Client: Which surface does my nanobody cover on its target, a Jiella type II toxin-antitoxin system RelE/ParE family toxin?

The target sequence: MKRIVWETKALREFDEALSYLAARNEQAALALEKRISDAIALLARNSIGRPTRSAGVRQKLVLRTSYCVHYRIVGSDLVVLDVRHQRRKDPVEGS

The starting nanobody: QVQLQESGGGLVQPGGSLRLSCAASGTGYRLLAVGWYRQAPGKERELVASIQVGGITEYAESVEGRFTISRDNVKNTLYLQMNSLKPEDTAMYYCRDYTYESWGQGTQVTVSS

In silico complex, binder last:
């Protein structure tokens, strides 16, 4: 199982998303946090995301959410690069 | 930005306990990745304990089994329960938020007989 490491930008994006949601529905914010965290834990075990055009960058659409996680494997680390709502960014390029 | 304020430090005898609190204030935050650090006189600041995204906790070897980090997302407050305190635990204790790279101003813990 790889060690999960978050880049600061990814933390900020995720915090902002959760805070926005919590202001309207705390249970929804807790559920989103859990779903994203669980998905990343699975990636740390299995690395099942899809490649992108950016060298070494992979992506994973998280089930039952509108979010995509971009990450990179660096040795024994899974590095979370961002957690992006699909409507806010261009689609991740890849096969 | 997250603004952090520590409290709960003080003078305690060896074997005693203290509970540190770190109140977080500011806009748009949930304490996703946070930690406690300490700096003893003449030493570098070192990690004591952290909570990462998903609630994963990590402890320095020197405090494992004696200290417990926790947080309350509703109150936006981070805690450090310190049991079985030793003179070697004497230090200024700082809380840190990794998301906004913020530090508190510190609270002094002194363990002496």
């Amino acid at each position: 199982m790889k060690r999960i490491v978050w880049e600061t930008k990814a933390l900020r994006e995720f915090d902002e998303a959760l805070s926005y949601l919590a202001a309207r529905n705390e249970q929804a914010a807790l559920a989103l946090e859990k779903r994203i965290s669980d998905a990343i834990a699975l990636l740390a075990r299995n690395s099942i995301g899809r490649p992108t055009r950016s060298a070494g960058v992979r992506q994973k659409l998280v089930l039952r959410t509108s979010y995509c996680v971009h990450y990179r494997i660096v040795g024994s680390d899974l590095v979370v690069l961002d957690v992006r709502h699909q409507r806010r960014k261009d689609p991740v390029e890849g096969s | 930005q997250v603004q952090l304020q520590e409290s709960g430090g003080g003078l305690v005898q060896p074997g005693g306990s203290l509970r540190l609190s770190c109140a977080a204030s500011g806009t748009g935050y949930r304490l996703l990745a946070v930690g406690w650090y300490r700096q003893a006189p003449g030493k570098e600041r070192e990690l004591v304990a952290s909570i990462q995204v998903g609630g994963i906790t990590e402890y320095a070897e020197s405090v494992e089994g004696r200290f417990t980090i926790s947080r309350d997302n509703v109150k936006n407050t981070l805690y450090l329960q310190m049991n079985s305190l030793k003179p070697e635990d004497t230090a200024m204790y700082y809380c840190r938020d990794y998301t906004y790279e913020s530090w508190g101003q510190g609270t002094q813990v002194t363990v002496s007989s």

Consultant: It covers a mostly helical face, where the target's hydrophobic W6, L11, F14 and L18 lie among the charged R12, D15, E26 and E33. Numbering is sequential along each chain, not an antibody scheme. Every structure and effect here is a computed prediction, unconfirmed by experiment. Each mutant is compared with the parent sequence, meaning the best design so far.

Client: What does V53T/Y100I do?

Consultant: It is expected to hurt badly. In the parent sequence, CDR2's V53 rests against the target's W6 and F14, while CDR3's Y100 lies against the target's R12 and hydrogen-bonds to its D15. The mutant cannot be placed reliably. Threonine adds polarity beside aromatic rings and isoleucine lacks tyrosine's hydroxyl, so either could be responsible.

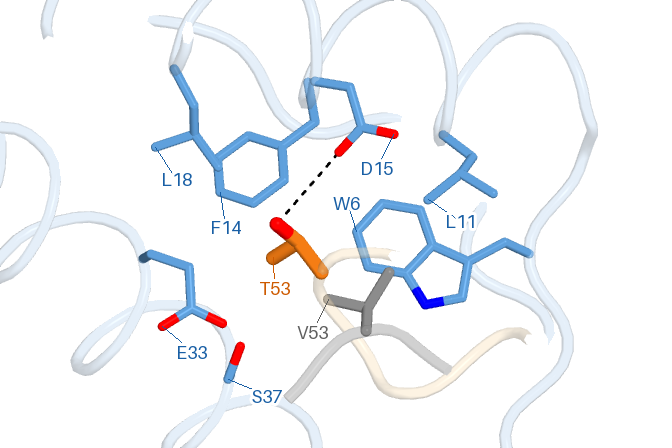
V53T near target W6 and F14, with the old side chain gray, the new one orange and target residues blue. Throughout, dashed lines are the polar contacts of just the one model drawn; the description keeps to bonds found in a majority of the models.

Client: And R30V/T99F?

Consultant: A large drop in affinity is expected, with no dependable model of the complex. Valine cannot keep the salt bridge from CDR1's R30 to target E26. Phenylalanine may also be too bulky where CDR3's T99 sits against target L11 and R12.

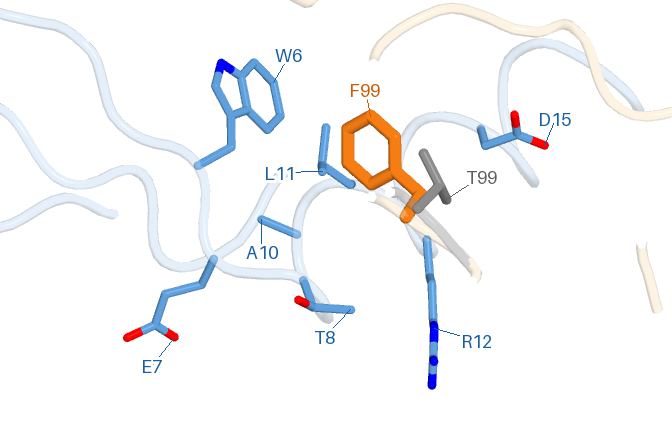
T99F overlaid on the parent's pose, near target L11 and R12.

Client: What about L32I/V53P?

Consultant: This is expected to help, and it becomes the parent sequence. In CDR1, I32 keeps target F14 and D15 but trades L18 for L11. P53 retains target W6 and F14 and adds L11. The backbones of binder P53 and G54 now hydrogen-bond to target S37, and binder Q52 bonds to the backbone of target I4. Proline may hold CDR2 in a useful shape, though neither substitution is tested alone.

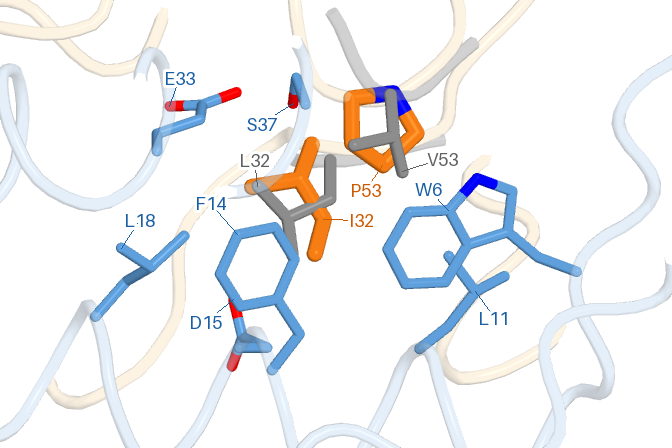
L32I/V53P with target W6, L11, F14, L18 and S37.

Client: How does A33K/V34A fare?

Consultant: It is expected to enhance affinity, so both CDR1 substitutions carry forward. K33 touches target L11, as alanine does, and binder position 34 has no lasting contact either way. Binder N73 gains a hydrogen bond to target E33, while P53 loses its backbone bond to target S37 and G54 loses one to target E33. These exchanges do not clearly explain the gain.

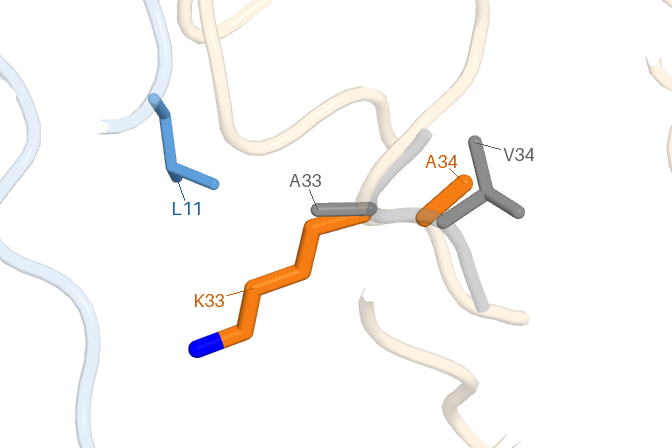
A33K/V34A with target L11.

Client: And Y29R/I32L?

Consultant: The pair is expected to help and joins the parent sequence. The restored L32 reaches target L18 instead of L11, keeping F14 and D15. R29 has no steady partner, whereas Y29's backbone bonds to target S19. Backbone bonds from binder G28 to target S19 and binder R30 to target D15 also disappear. Leucine may suit this patch now that P53 covers target L11, but its share of the gain is unknown.

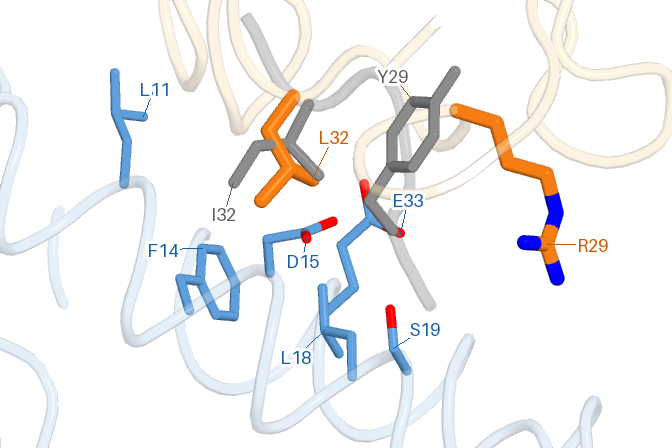
Y29R/I32L with target L11, F14, D15, L18 and S19.

Client: What happens with G28A/R30K?

Consultant: It is expected to reduce affinity. Binder position 28 only grazes target D15 either way. R30 now forms salt bridges with both E26 and E33 of the target; lysine keeps only E26, though it gains a backbone bond to target D15. Binder G54 also loses its bond to target S37. Arginine's broader charged group plausibly spans the two glutamates better.

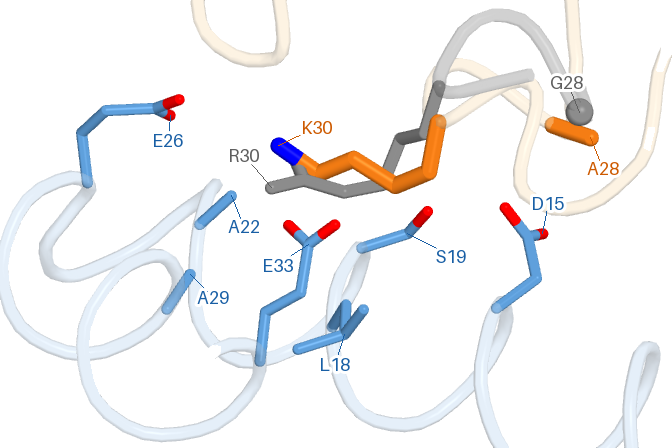
G28A/R30K with target D15, L18, E26 and E33.

Client: How about G54D/Y98I?

Consultant: Expect it to hurt greatly. D54 contacts target I4 and hydrogen-bonds to W6, but gives up glycine's backbone bond to target S37. In CDR3, I98 loses tyrosine's faint contact with target T8 and L11. Contacts gained elsewhere do not compensate, perhaps because CDR2 needs glycine's small size here.

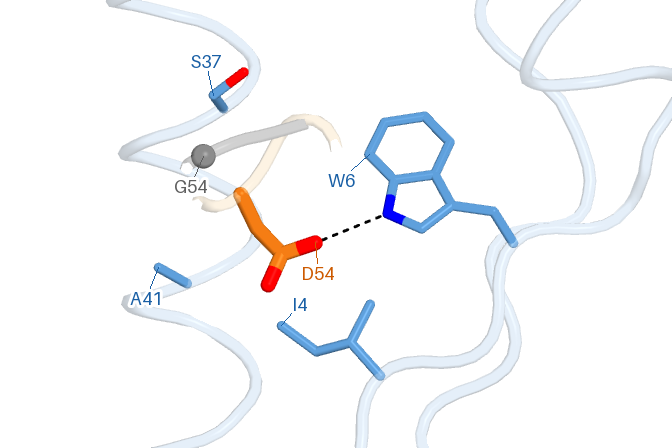
G54D with target I4, W6, S37 and A41.

Client: And R30K/Q52M?

Consultant: Affinity is expected to fall sharply, and no trustworthy pose emerges. Methionine cannot reproduce Q52's hydrogen bond to the backbone of target I4, and lysine may again fail to span the target's glutamates. The earlier R30K mutant suffers less, which suggests that Q52M adds damage.

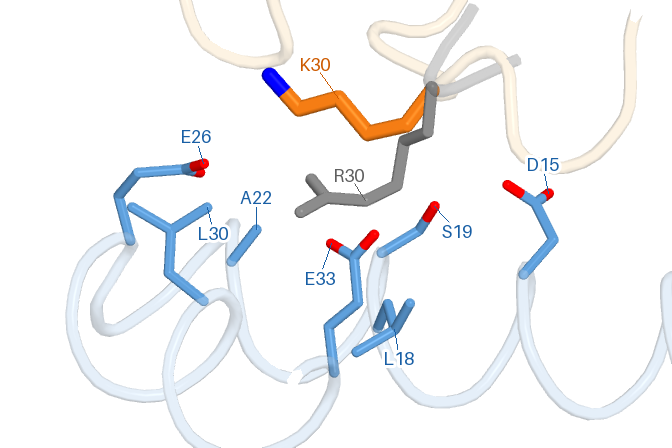
R30K overlaid on the parent's pose, near target E26 and E33.

Client: What does L31F/P53I do?

Consultant: It is expected to hurt severely. The nanobody adopts a different pose, with I53 against target A22 and L30 instead of proline's partners W6, L11 and F14. CDR1's position 31 makes no stable contact before or after, although phenylalanine could alter the loop indirectly.

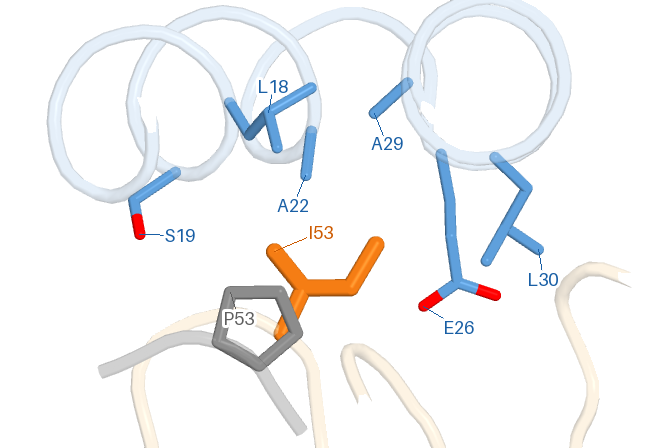
P53I near target A22 and L30, with the parent overlaid on the mutant's pose.

Client: What about Q52L/I56W?

Consultant: This CDR2 pair is expected to reduce affinity greatly. L52 touches target I4 but loses glutamine's hydrogen bond to its backbone. W56 keeps isoleucine's contact with target I4 and adds M1. Extra hydrophobic contact seems a poor replacement for that bond, though tryptophan's bulk may also cost something.

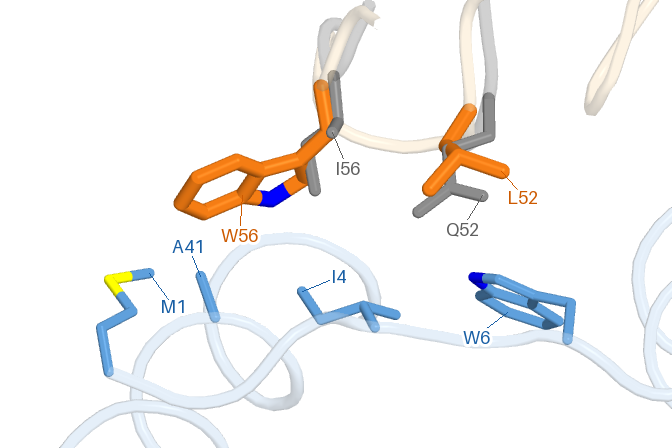
Q52L/I56W with target M1, I4 and W6.

Client: And R30L/P53T?

Consultant: A steep loss of affinity is expected. The nanobody sits differently: its L30 has no steady contact, so both salt bridges are gone, and T53 meets target L18 and S19 instead of the patch around W6. Changing two likely anchors together leaves their contributions unresolved.

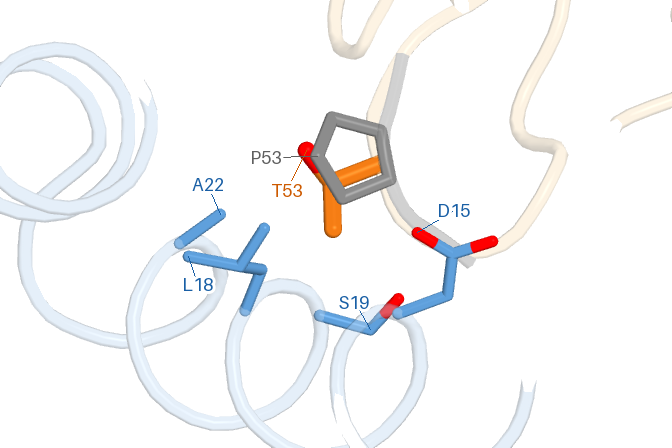
P53T near target L18 and S19, with the parent overlaid on the mutant's pose.

Client: How does A34Q/T99G compare?

Consultant: It is expected to hurt. G99 preserves the backbone bond to target R12 but loses threonine's packing against target L11 and R12, a plausible cause, since Q34, like alanine, has no regular partner. Despite some new contacts elsewhere, binder I56 leaves target I4, and framework R71 loses its salt bridge to target E33.

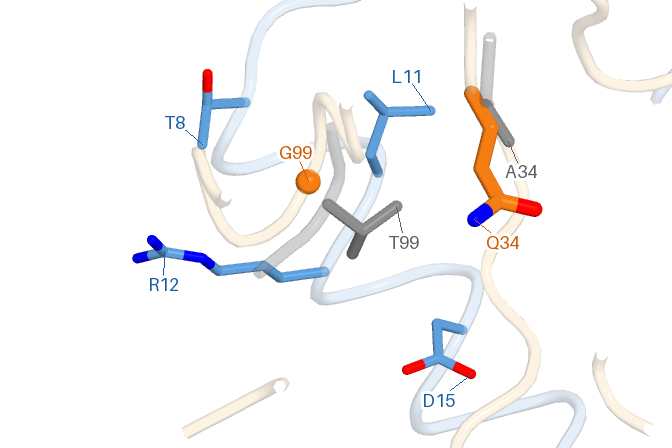
A34Q/T99G with target T8, L11, R12 and D15.

Client: What happens with Q52F/T99F?

Consultant: Much lower affinity is expected, and the binder's placement is uncertain. F52 has no side-chain donor for the backbone of target I4, and F99 may crowd the target helix at L11 and R12, where threonine fits.

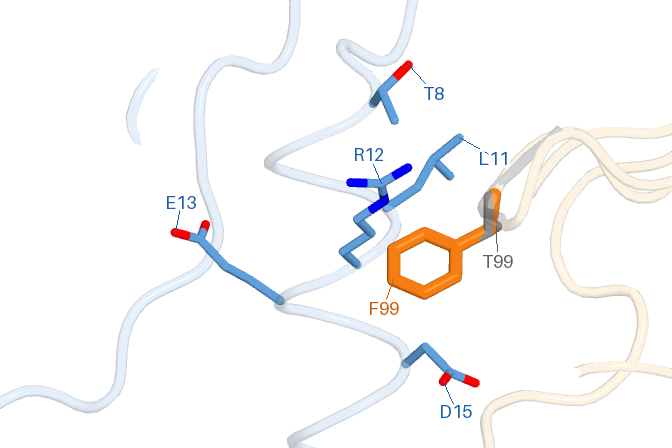
T99F overlaid on the parent's pose, near target T8, L11 and R12.

Client: And L32V/G54L?

Consultant: That is expected to hurt a great deal. The shorter V32 loses target F14 and L18, touching L11 and D15. L54 lies against target I4, S37, I40 and A41 but lacks the backbone bond to S37. Binder P53, I56 and Y100 each lose a contact, so the added bulk may unseat the loops.

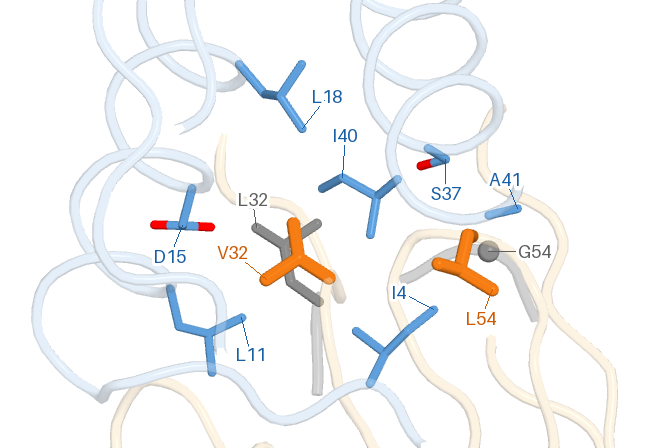
L32V/G54L with target I4, L11, D15, S37, I40 and A41.

Client: How about Y98R/Y100Q?

Consultant: It is expected to reduce affinity drastically, with no credible pose to inspect. Glutamine removes the ring that Y100 lays against target R12 and D15. Y98 only brushes the target, but it might support CDR3's shape, and arginine there may bring positive charge toward target R12.

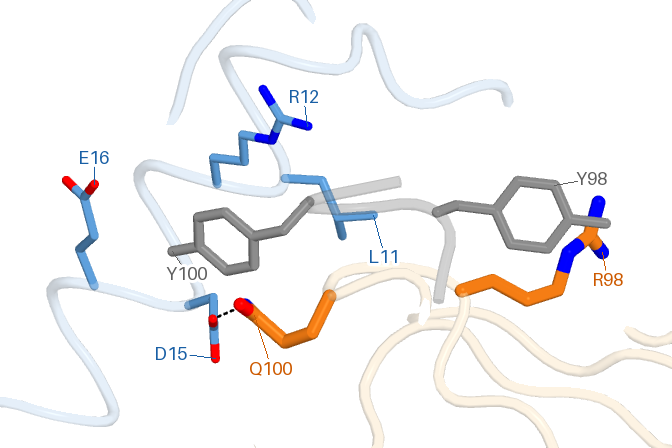
Y98R/Y100Q with target L11, R12, D15 and E16.

Client: What does R30A/I56L do?

Consultant: It is expected to hurt. A30 only skims target E33, giving up arginine's salt bridges and its packing against target L18, while L56 no longer holds on to target I4. The pose shifts, and binder Y100 loses contact with target R12. Binder R29 now rests against target L18 and forms a salt bridge with target E33, so it may partly stand in for the missing arginine.

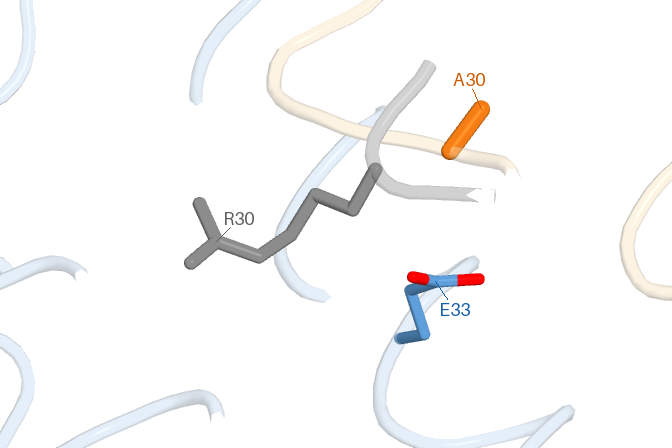
R30A near target E33, with the parent overlaid on the mutant's pose.

Client: Which design is best overall?

Consultant: The best carries Y29R/A33K/V34A/V53P, with L32 restored. Its interface is confidently modelled, and it is expected to bind far better than the start.

Its sequence: QVQLQESGGGLVQPGGSLRLSCAASGTGRRLLKAGWYRQAPGKERELVASIQPGGITEYAESVEGRFTISRDNVKNTLYLQMNSLKPEDTAMYYCRDYTYESWGQGTQVTVSS

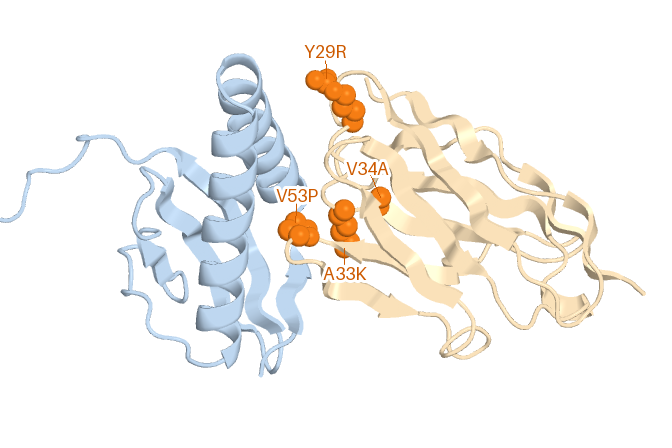
The final complex, with the target pale blue, the binder pale orange and side chains that differ from the start as orange spheres.

Client: So what does this target want from a binder?

Consultant: The predictions favor moderately sized hydrophobic side chains at the center: binder L32 against target F14 and L18, and P53 against target W6, L11 and F14, with binder K33 also touching that L11. At the acidic edge, they favor arginines, with binder R30 bridging target E26 and E33 and binder R71 sharing that E33.

In CDR2, they favor Q52 for its bond to the target's I4 backbone, I56 alongside, and tiny G54 next to target S37. In CDR3, they favor compact T99 against target L11 and R12, and aromatic, hydrogen-bonding Y100 at target R12 and D15.

They disfavor replacing the binder's R30, P53 or Y100, making position 52 hydrophobic, enlarging 54, and putting phenylalanine or glycine at 99. Because the substitutions come in pairs, each single-position preference remains an inference.